The surface this binder covers combines a loop rich in arginine and lysine with a neighbouring, largely helical patch of aromatic, aliphatic and charged side chains. It belongs to a GH18 domain-containing protein from seed plants (Spermatophyta).

Target sequence: MAKLSNNLFLISILGISLVFTQFCDGKKVLMEYIGATGVPVKFNTVPINQSIDFHFILSFAIDASPQGESQNGVFSPYWVPTLTQDSVAQIKSQNPNVKALASLSGWSLGDTVLRWYDPEDPDRWITNAFTSLKSIIEDYHLDGIDIDYENFPKRRRRSSPNSTFAYCIGELISLLKNQSVISVATIAPFYTTVGPYMDLYGRYAEVIDFVNYQFYTDRVRSANGYLDTFRVRSMQFGAEKLLPSYEVEGRGIQGEAFFDALRLLEKSGFSVNGVMIFSADASVGGGGDDYYYEKKSQAFLLNSTTLL

Starting minibinder, 74 residues: MILYYDGSTFEYDPEEKTIIYTSKDGKRYLFLKNGELFDLDVDDDEELDEEDEFLFYRLQDFAYVVKKFFEEQE

The predicted pose of the binder on its target:
Amino acid sequence: MAKLSNNLFLISILGISLVFTQFCDGKKVLMEYIGATGVPVKFNTVPINQSIDFHFILSFAIDASPQGESQNGVFSPYWVPTLTQDSVAQIKSQNPNVKALASLSGWSLGDTVLRWYDPEDPDRWITNAFTSLKSIIEDYHLDGIDIDYENFPKRRRRSSPNSTFAYCIGELISLLKNQSVISVATIAPFYTTVGPYMDLYGRYAEVIDFVNYQFYTDRVRSANGYLDTFRVRSMQFGAEKLLPSYEVEGRGIQGEAFFDALRLLEKSGFSVNGVMIFSADASVGGGGDDYYYEKKSQAFLLNSTTLL
Amino acid sequence: MILYYDGSTFEYDPEEKTIIYTSKDGKRYLFLKNGELFDLDVDDDEELDEEDEFLFYRLQDFAYVVKKFFEEQE
């Protein structure tokens, strides 16, 4: 009786798991940053494997004027104009596995370096951010946000006041999720921003779905160095949500060594639950095998260990 | 308690649950058991050279490892 019931339960799980909707649960994910650099990139040129989850991360929505003046949480889209509202709707209707996120801030707007400043009124900032982001999300048919503030006031002394960053961002994400405006929230820390993002993650981990850590900033160029760094970052942000990442024609580990690193992570007991790529802009501009790393990363994820 | 490592020191205060690291060059850093790291000798707005900045963030990663170690003991 107990053995037969266990076999029927296992058959039900396998039957459910063979349906495409069941394959979407616990699927691996590709995170693709797009639109940051002025390259007239389009969604429909990016190769998408419908057997994995795929997130476009539109770069960027910004709450600063072109002159760098704070807009106190009022966000506007600054991604390249080829990423239109209709084109987001179209790529999502053609690919049921696609979600689209607005990435907040980035490094700069033109020559102006963007910086987090604690708002004088954090609750007003949150209200303004909710209102403006809800409008962007509805107009562009988006599913989520990615947090990519990359410059903070230094807090190297114990006497320095605590930042309101974690409160502002964590409450914003919570409000957007509670109102069903978004279903996905991600963060994009790198080695100089680990402090603020650990404060955020330590208080709001339950509303953060993935950590798009920028491994290409960590002075790492070998598979063994990548494993060592991944161990550190997985202690800071949890191994389940942490995604390895690649910068196309950029910093950090390059070429086939990246895939050697991914295999070494799996051999060392980590699940590779996705890959973040920065970015489609560089992948289309190379003049060679366009989107090579997007294609190979998706192929890797299809063959990686699947969590039950 | 003081540990010596290649010209640097770690000084543990068991009552405060803190560690002070002093580099070969006399630069001092405060580790808290909660994973926070502070520079004891540099103001927040002072510019660091590239290697001193890199050292700070390497020590910050080490502080988080130390935090996990203390959590496992308690």
């Amino acid at each position: 009786m107990a053995k037969l019931s266990n076999n029927l339960f296992l058959i039900s799980i396998l039957g459910i798991s063979l349906v495409f909707t069941q394959f979407c649960d616990g699927k691996k994910v590709l995170m693709e940053y797009i639109g940051a650099t002025g390259v007239p990139v389009k969604f429909n040129t990016v190769p998408i494997n419908q057997s994995i989850d795929f997130h476009f991360i539109l770069s960027f929505a910004i709450d600063a004027s072109p002159q760098g003046e704070s807009q106190n949480g009022v966000f506007s889209p600054y991604w390249v104009p080829t990423l239109t509202q209709d084109s987001v709707a179209q790529i999502k209707s053609q690919n049921p596995n696609v979600k689209a996120l607005a990435s907040l801030s980035g490094w700069s707007l033109g020559d102006t370096v963007l910086r987090w400043y604690d708002p004088e009124d954090p609750d007003r900032w949150i209200t303004n951010a909710f209102t403006s982001l809800k409008s962007i999300i509805e107009d562009y048919h988006l599913d989520g946000i990615d947090i990519d503030y990359e410059n903070f006031p230094k807090r190297r002394r114990r006497s320095s006041p605590n930042s309101t960053f974690a409160y502002c961002i964590g409450e914003l994400i919570s409000l957007l999720k509670n109102q069903s405006v978004i279903s996905v929230a991600t963060i994009a820390p790198f080695y100089t921003t680990v402090g603020p993002y650990m404060d955020l993650y330590g208080r709001y981990a339950e509303v953060i779905d993935f950590v798009n850590y920028q491994f290409y900033t960590d002075r790492v160029r070998s598979a063994n160095g990548y494993l060592d760094t991944f161990r550190v970052r997985s202690m800071q942000f949890g191994a389940e949500k942490l995604l390895p990442s690649y910068e196309v024609e950029g910093r950090g580990i390059q070429g086939e060594a990246f895939f050697d690193a991914l295999r070494l992570l799996e051999k060392s007991g980590f699940s590779v639950n996705g890959v973040m790529i920065f970015s489609a802009d560089a992948s289309v501009g190379g003049g060679g095998d366009d989107y090579y790393y997007e294609k190979k990363s998706q192929a890797f994820l299809l063959n990686s260990t699947t969590l039950l | 308690m003081i540990l010596y490592y290649d010209g640097s020191t770690f000084e543990y205060d068991p009552e405060e649950k803190t560690i002070i690291y002093t580099s070969k060059d006399g630069k001092r850093y405060l580790f808290l058991k909660n994973g926070e790291l502070f520079d004891l000798d540099v103001d927040d707005d002072e510019e660091l050279d590239e290697e001193d900045e890199f050292l700070f963030y390497r020590l910050q990663d080490f502080a988080y490892v130390v935090k996990k170690f203390f959590e496992e003991q308690e």

Every structure and every change in binding described here comes from computation rather than experiment. Each round makes replacements in the incumbent, the best binder so far.

## Round 1: F38E

Problem: Binder loop residue Phe38 rests against target Arg156, Arg157 and Arg158. What does F38E do?

Solution: Predicted affinity rises, and F38E is kept. Glu38 touches only Arg157, the binder shifts, and its Asp43 loses a salt bridge to that arginine. An acid might suit this basic loop, but the contacts do not explain the gain.

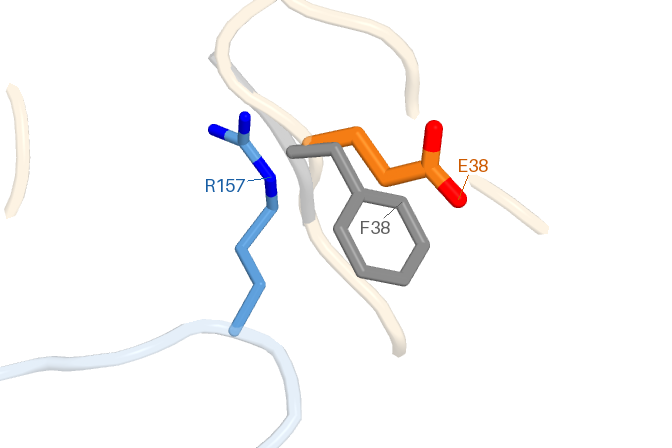
F38E beside target Arg157, with the old side chain gray, the new one orange and target residues blue. Dashes in these pictures mark polar contacts in a single prediction; the description keeps to bonds found in a majority of the models.

## Round 2: E38F and V42T

Problem: What if E38F restores the ring while V42T alters the same binder loop?

Solution: Computed binding holds about level, so the incumbent stays. Phe38 meets target Arg157 and Arg158, while Thr42 only grazes the basic loop. Backbone hydrogen bonds form with that loop, but binder Phe54 leaves target Tyr191 and Asp218, perhaps offsetting them.

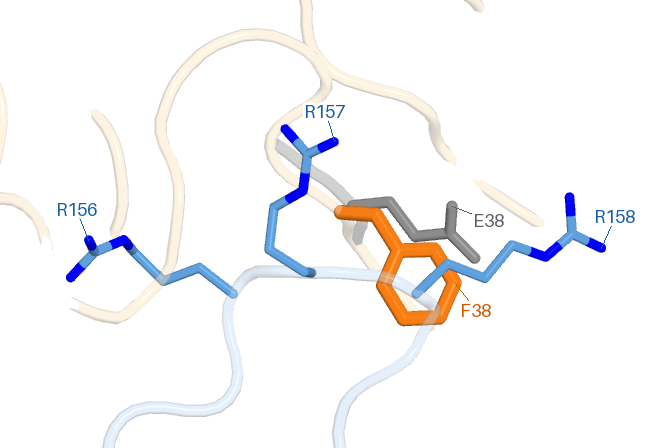
E38F with target Arg156, Arg157 and Arg158.

## Round 3: E51L

Problem: Glu51, on the binder's helix, forms a salt bridge with target Arg219. How does E51L fare?

Solution: The predicted effect is neutral, and Glu51 remains. Leucine finds no lasting contact and the binder repositions, suggesting that this bridge is dispensable by itself.

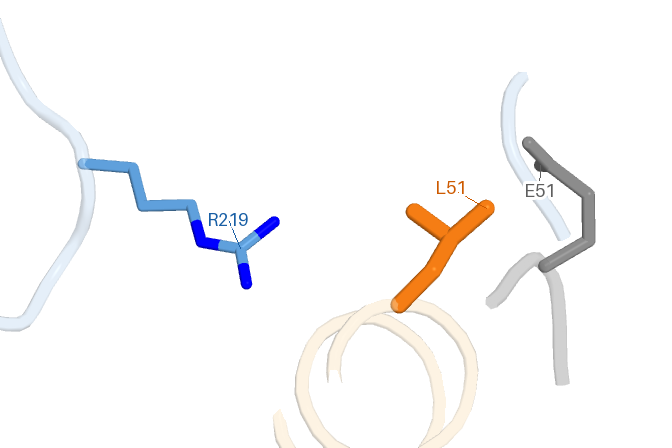
E51L with target Arg219.

## Round 4: E38I

Problem: Does E38I, which puts a branched hydrocarbon in the binder's loop, make a difference?

Solution: Predicted affinity is essentially unchanged, and the incumbent keeps Glu38. Isoleucine loses the contact with target Arg157, while binder Glu36 picks up target Arg158. A negative charge at position 38 therefore seems unnecessary.

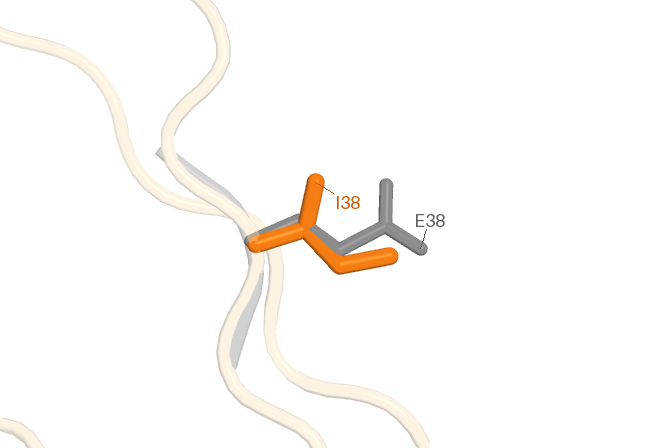
E38I, with no target residue near enough to draw.

## Round 5: Y57Q

Problem: Binder helix residue Tyr57 lies against target Tyr191 and Thr192. What follows from Y57Q?

Solution: Computed binding goes down sharply, and the replacement is dropped. The binder can no longer be placed reliably, so its new contacts are unknown. Glutamine probably cannot supply the broad packing face of an aromatic ring.

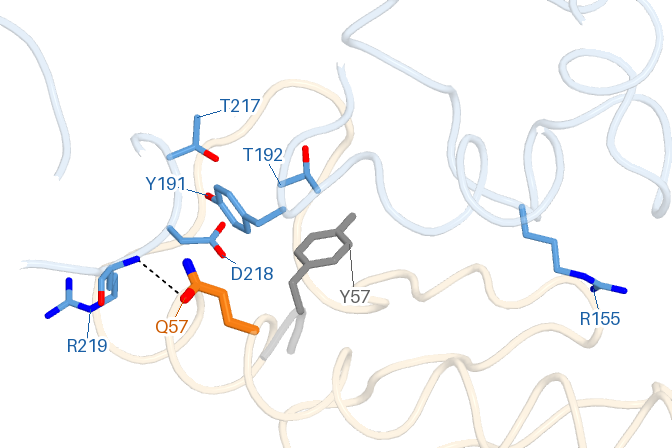
Y57Q amid target residues including Tyr191 and Thr192.

## Round 6: F54E and V65E

Problem: How does the design respond when F54E and V65E add acids to its helix?

Solution: It is a far poorer predicted binder, and both are discarded. In the incumbent, Phe54 covers target Tyr191, Asp218 and Arg219, and Val65 touches target Met235; the variant has no dependable placement. Burying charges here is plausibly costly, though neither replacement can be blamed alone.

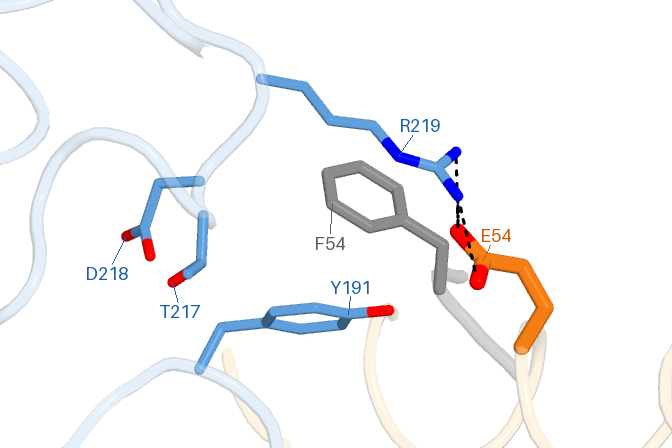
F54E with target Tyr191, Thr217, Asp218 and Arg219.

## Round 7: L55N and K67L

Problem: Binder helix residues Leu55 and Lys67 make no consistent contact with the target. What comes of L55N with K67L?

Solution: The predicted effect is positive, and both join the incumbent. The binder settles differently, yet neither new side chain engages the target steadily. The contacts reveal neither the cause nor which replacement matters.

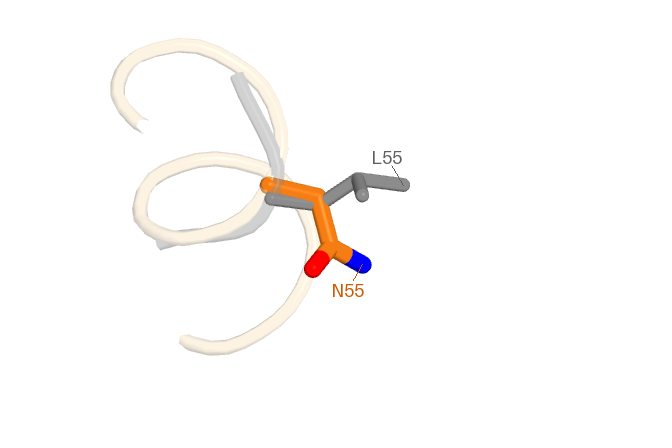
L55N, with no target residue within drawing range.

## Round 8: E50W

Problem: Glu50, on the binder's helix, just brushes target Arg219. What does the bulky E50W bring?

Solution: Predicted affinity falls, so Glu50 stays. Trp50 leans on target Lys154 and binder Leu30 reaches target Arg158, but the binder moves and its Glu51 loses the bridge to Arg219. The new packing may not repay the rearrangement and the loss of an acid near basic residues.

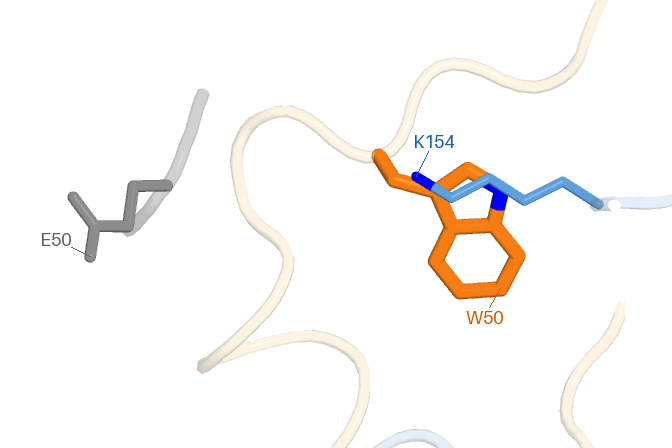
E50W with target Lys154.

## Round 9: E36W

Problem: Binder loop residue Glu36 now sits against target Gly195. How does E36W compare?

Solution: Computed binding hardly moves, and the incumbent stands. Trp36 spreads over target Ser163, Pro196 and Asp199, hydrogen bonding to the aspartate, while binder Glu38 lets go of target Arg157. Extra contacts need not improve a prediction.

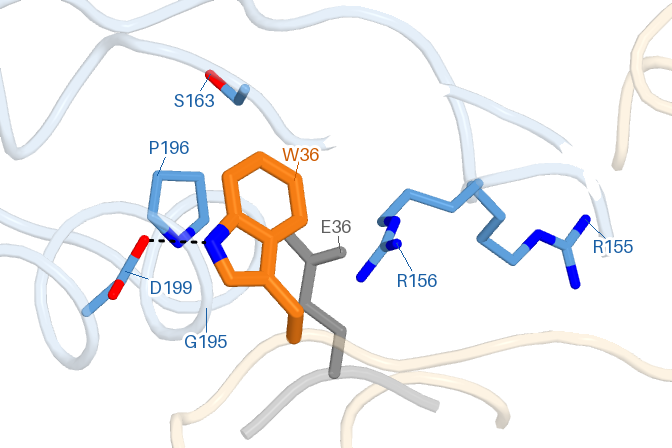
E36W near target residues including Ser163, Gly195, Pro196 and Asp199.

## Round 10: F54M and F56E

Problem: What happens when F54M and F56E remove two rings from the binder's helix?

Solution: The predicted effect is negative, and neither is kept. Met54 retains target Tyr191 and Arg219 but loses Asp218, while position 56 trades packing on target Arg156 for a salt bridge. The binder shifts, breaking links from its Glu51, Asp61 and Val65 to target Arg219, Gln236 and Met235, respectively. The helix seems less well seated, though either replacement could be responsible.

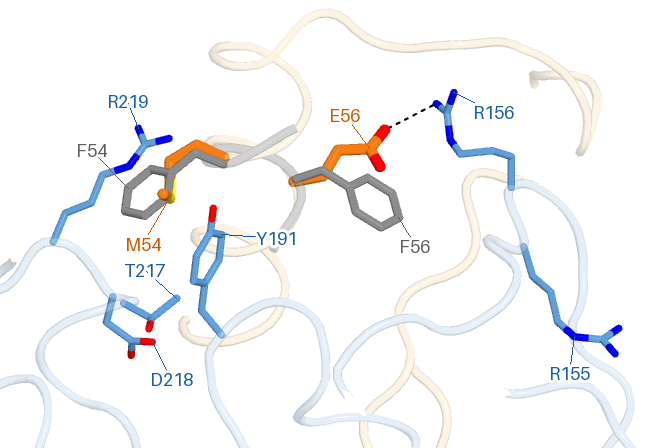
F54M and F56E with target residues including Arg156, Tyr191, Asp218 and Arg219.

## Round 11: Y57S

Problem: How does a small hydroxyl side chain, introduced by Y57S, serve in the binder's helix?

Solution: Computed binding goes down, and Tyr57 is retained. Ser57 touches target Tyr191 and hydrogen bonds to its backbone, but misses Thr192. In the shifted complex, binder Asp45 and Glu47 gain salt bridges to target Arg115 or Arg155, the former pairing with Arg155. Together with Y57Q, this suggests that the ring's packing is hard to replace with polar contacts.

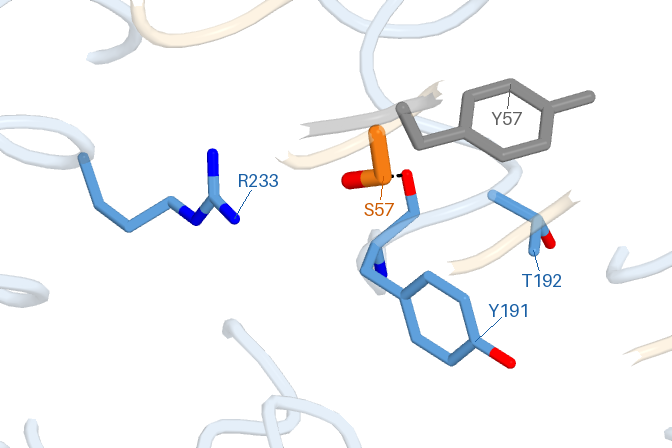
Y57S with target Tyr191, Thr192 and Arg233.

## Round 12: F31Y

Problem: Phe31, on the binder's fourth strand, has no stable target partner. What does F31Y change?

Solution: The variant is a better predicted binder and becomes the incumbent. Tyr31 lightly touches target Met198, and the backbone of binder Glu46 gains a hydrogen bond to target Arg156. With so little direct contact, the benefit may be indirect.

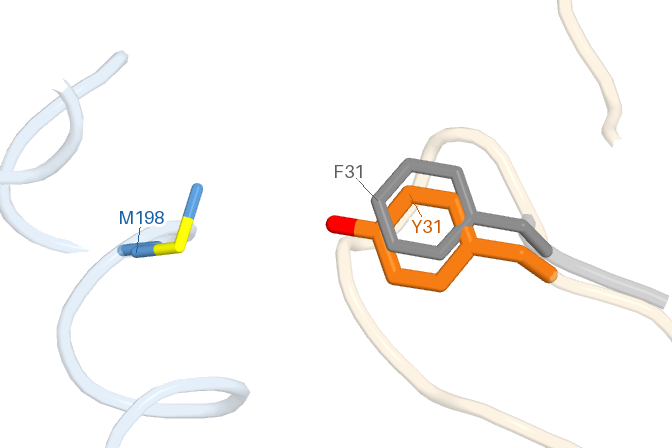
F31Y with target Met198.

## Round 13: L32P and R58K

Problem: What results from pairing L32P on that strand with R58K on the helix?

Solution: Computed binding goes up, and both carry forward. Pro32 gives up a faint contact with target Ser159, while Lys58, unlike the uninvolved arginine, approaches the similarly charged target Arg233. Binder Asp61 also nears target Asp218. These contacts do not account for the gain, and neither replacement is tested alone.

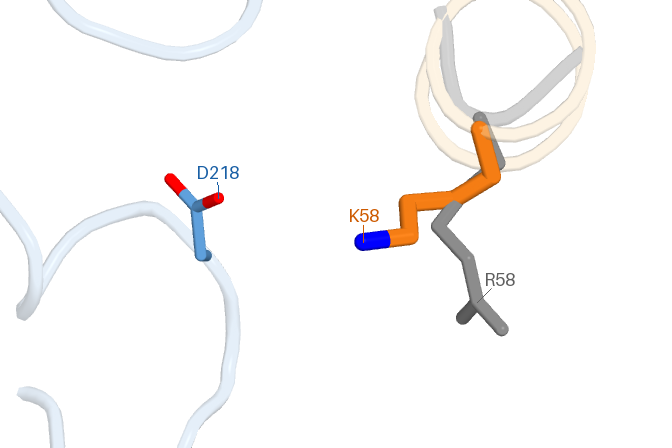
R58K with target Asp218.

## Round 14: D61E

Problem: Binder helix residue Asp61 touches target Val232, forms a salt bridge with Arg233 and hydrogen bonds to Gln236. What does lengthening it through D61E do?

Solution: Predicted affinity falls steeply, and Asp61 stays. Glu61 keeps Val232 and Arg233 but loses the Gln236 bond. The displaced binder gains contacts with target Arg155 and Ser160, while its Asp39, Glu46 and Leu48 lose interactions with target Arg156. Side-chain length appears to matter even at constant charge.

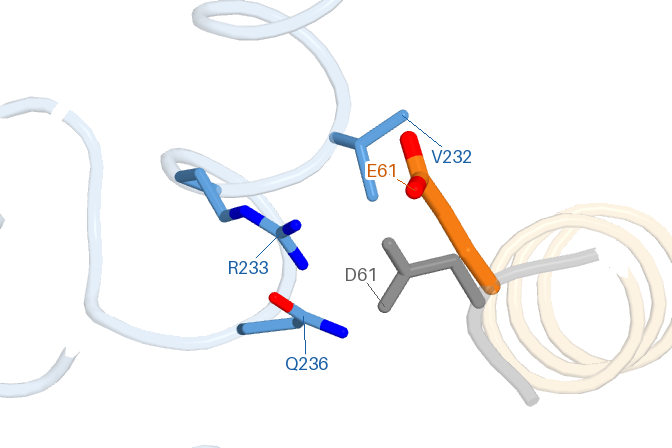
D61E with target Val232, Arg233 and Gln236.

## What this target wants

The best design carries F31Y, L32P, F38E, L55N, R58K and K67L, and is a far better predicted binder than the start.

Final sequence: MILYYDGSTFEYDPEEKTIIYTSKDGKRYLYPKNGELEDLDVDDDEELDEEDEFNFYKLQDFAYVVLKFFEEQE

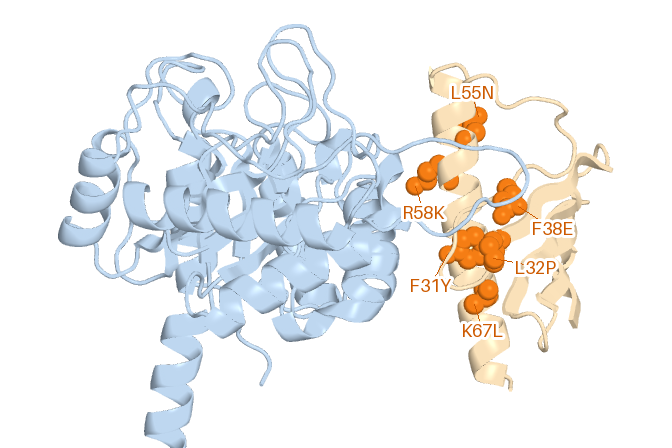
The whole final complex, with the target pale blue, the binder pale orange and side chains differing from the start as orange spheres.

The predictions favor a binder helix with aromatic Tyr57 against target Tyr191 and Thr192, and short, acidic Asp61 meeting target Arg233 and Gln236. They probably also favor aromatic Phe54 and nonpolar Val65, although these change only in paired replacements. Binder Tyr64, never varied, covers target Met198, Met235 and Gln236.

Along the target's basic loop, the modelled binder holds Arg156 through the backbones of its Asp39 and Glu46, and pairs its Glu53 with target Lys154. Binder positions 36, 38 and 51 tolerate the hydrophobic side chains tried, and gains can arise at positions with little direct contact.

The predictions argue against smaller polar residues at binder position 57, a longer acid at 61, tryptophan at 50, acids at both 54 and 65, and trading the rings at 54 and 56 for methionine and glutamate.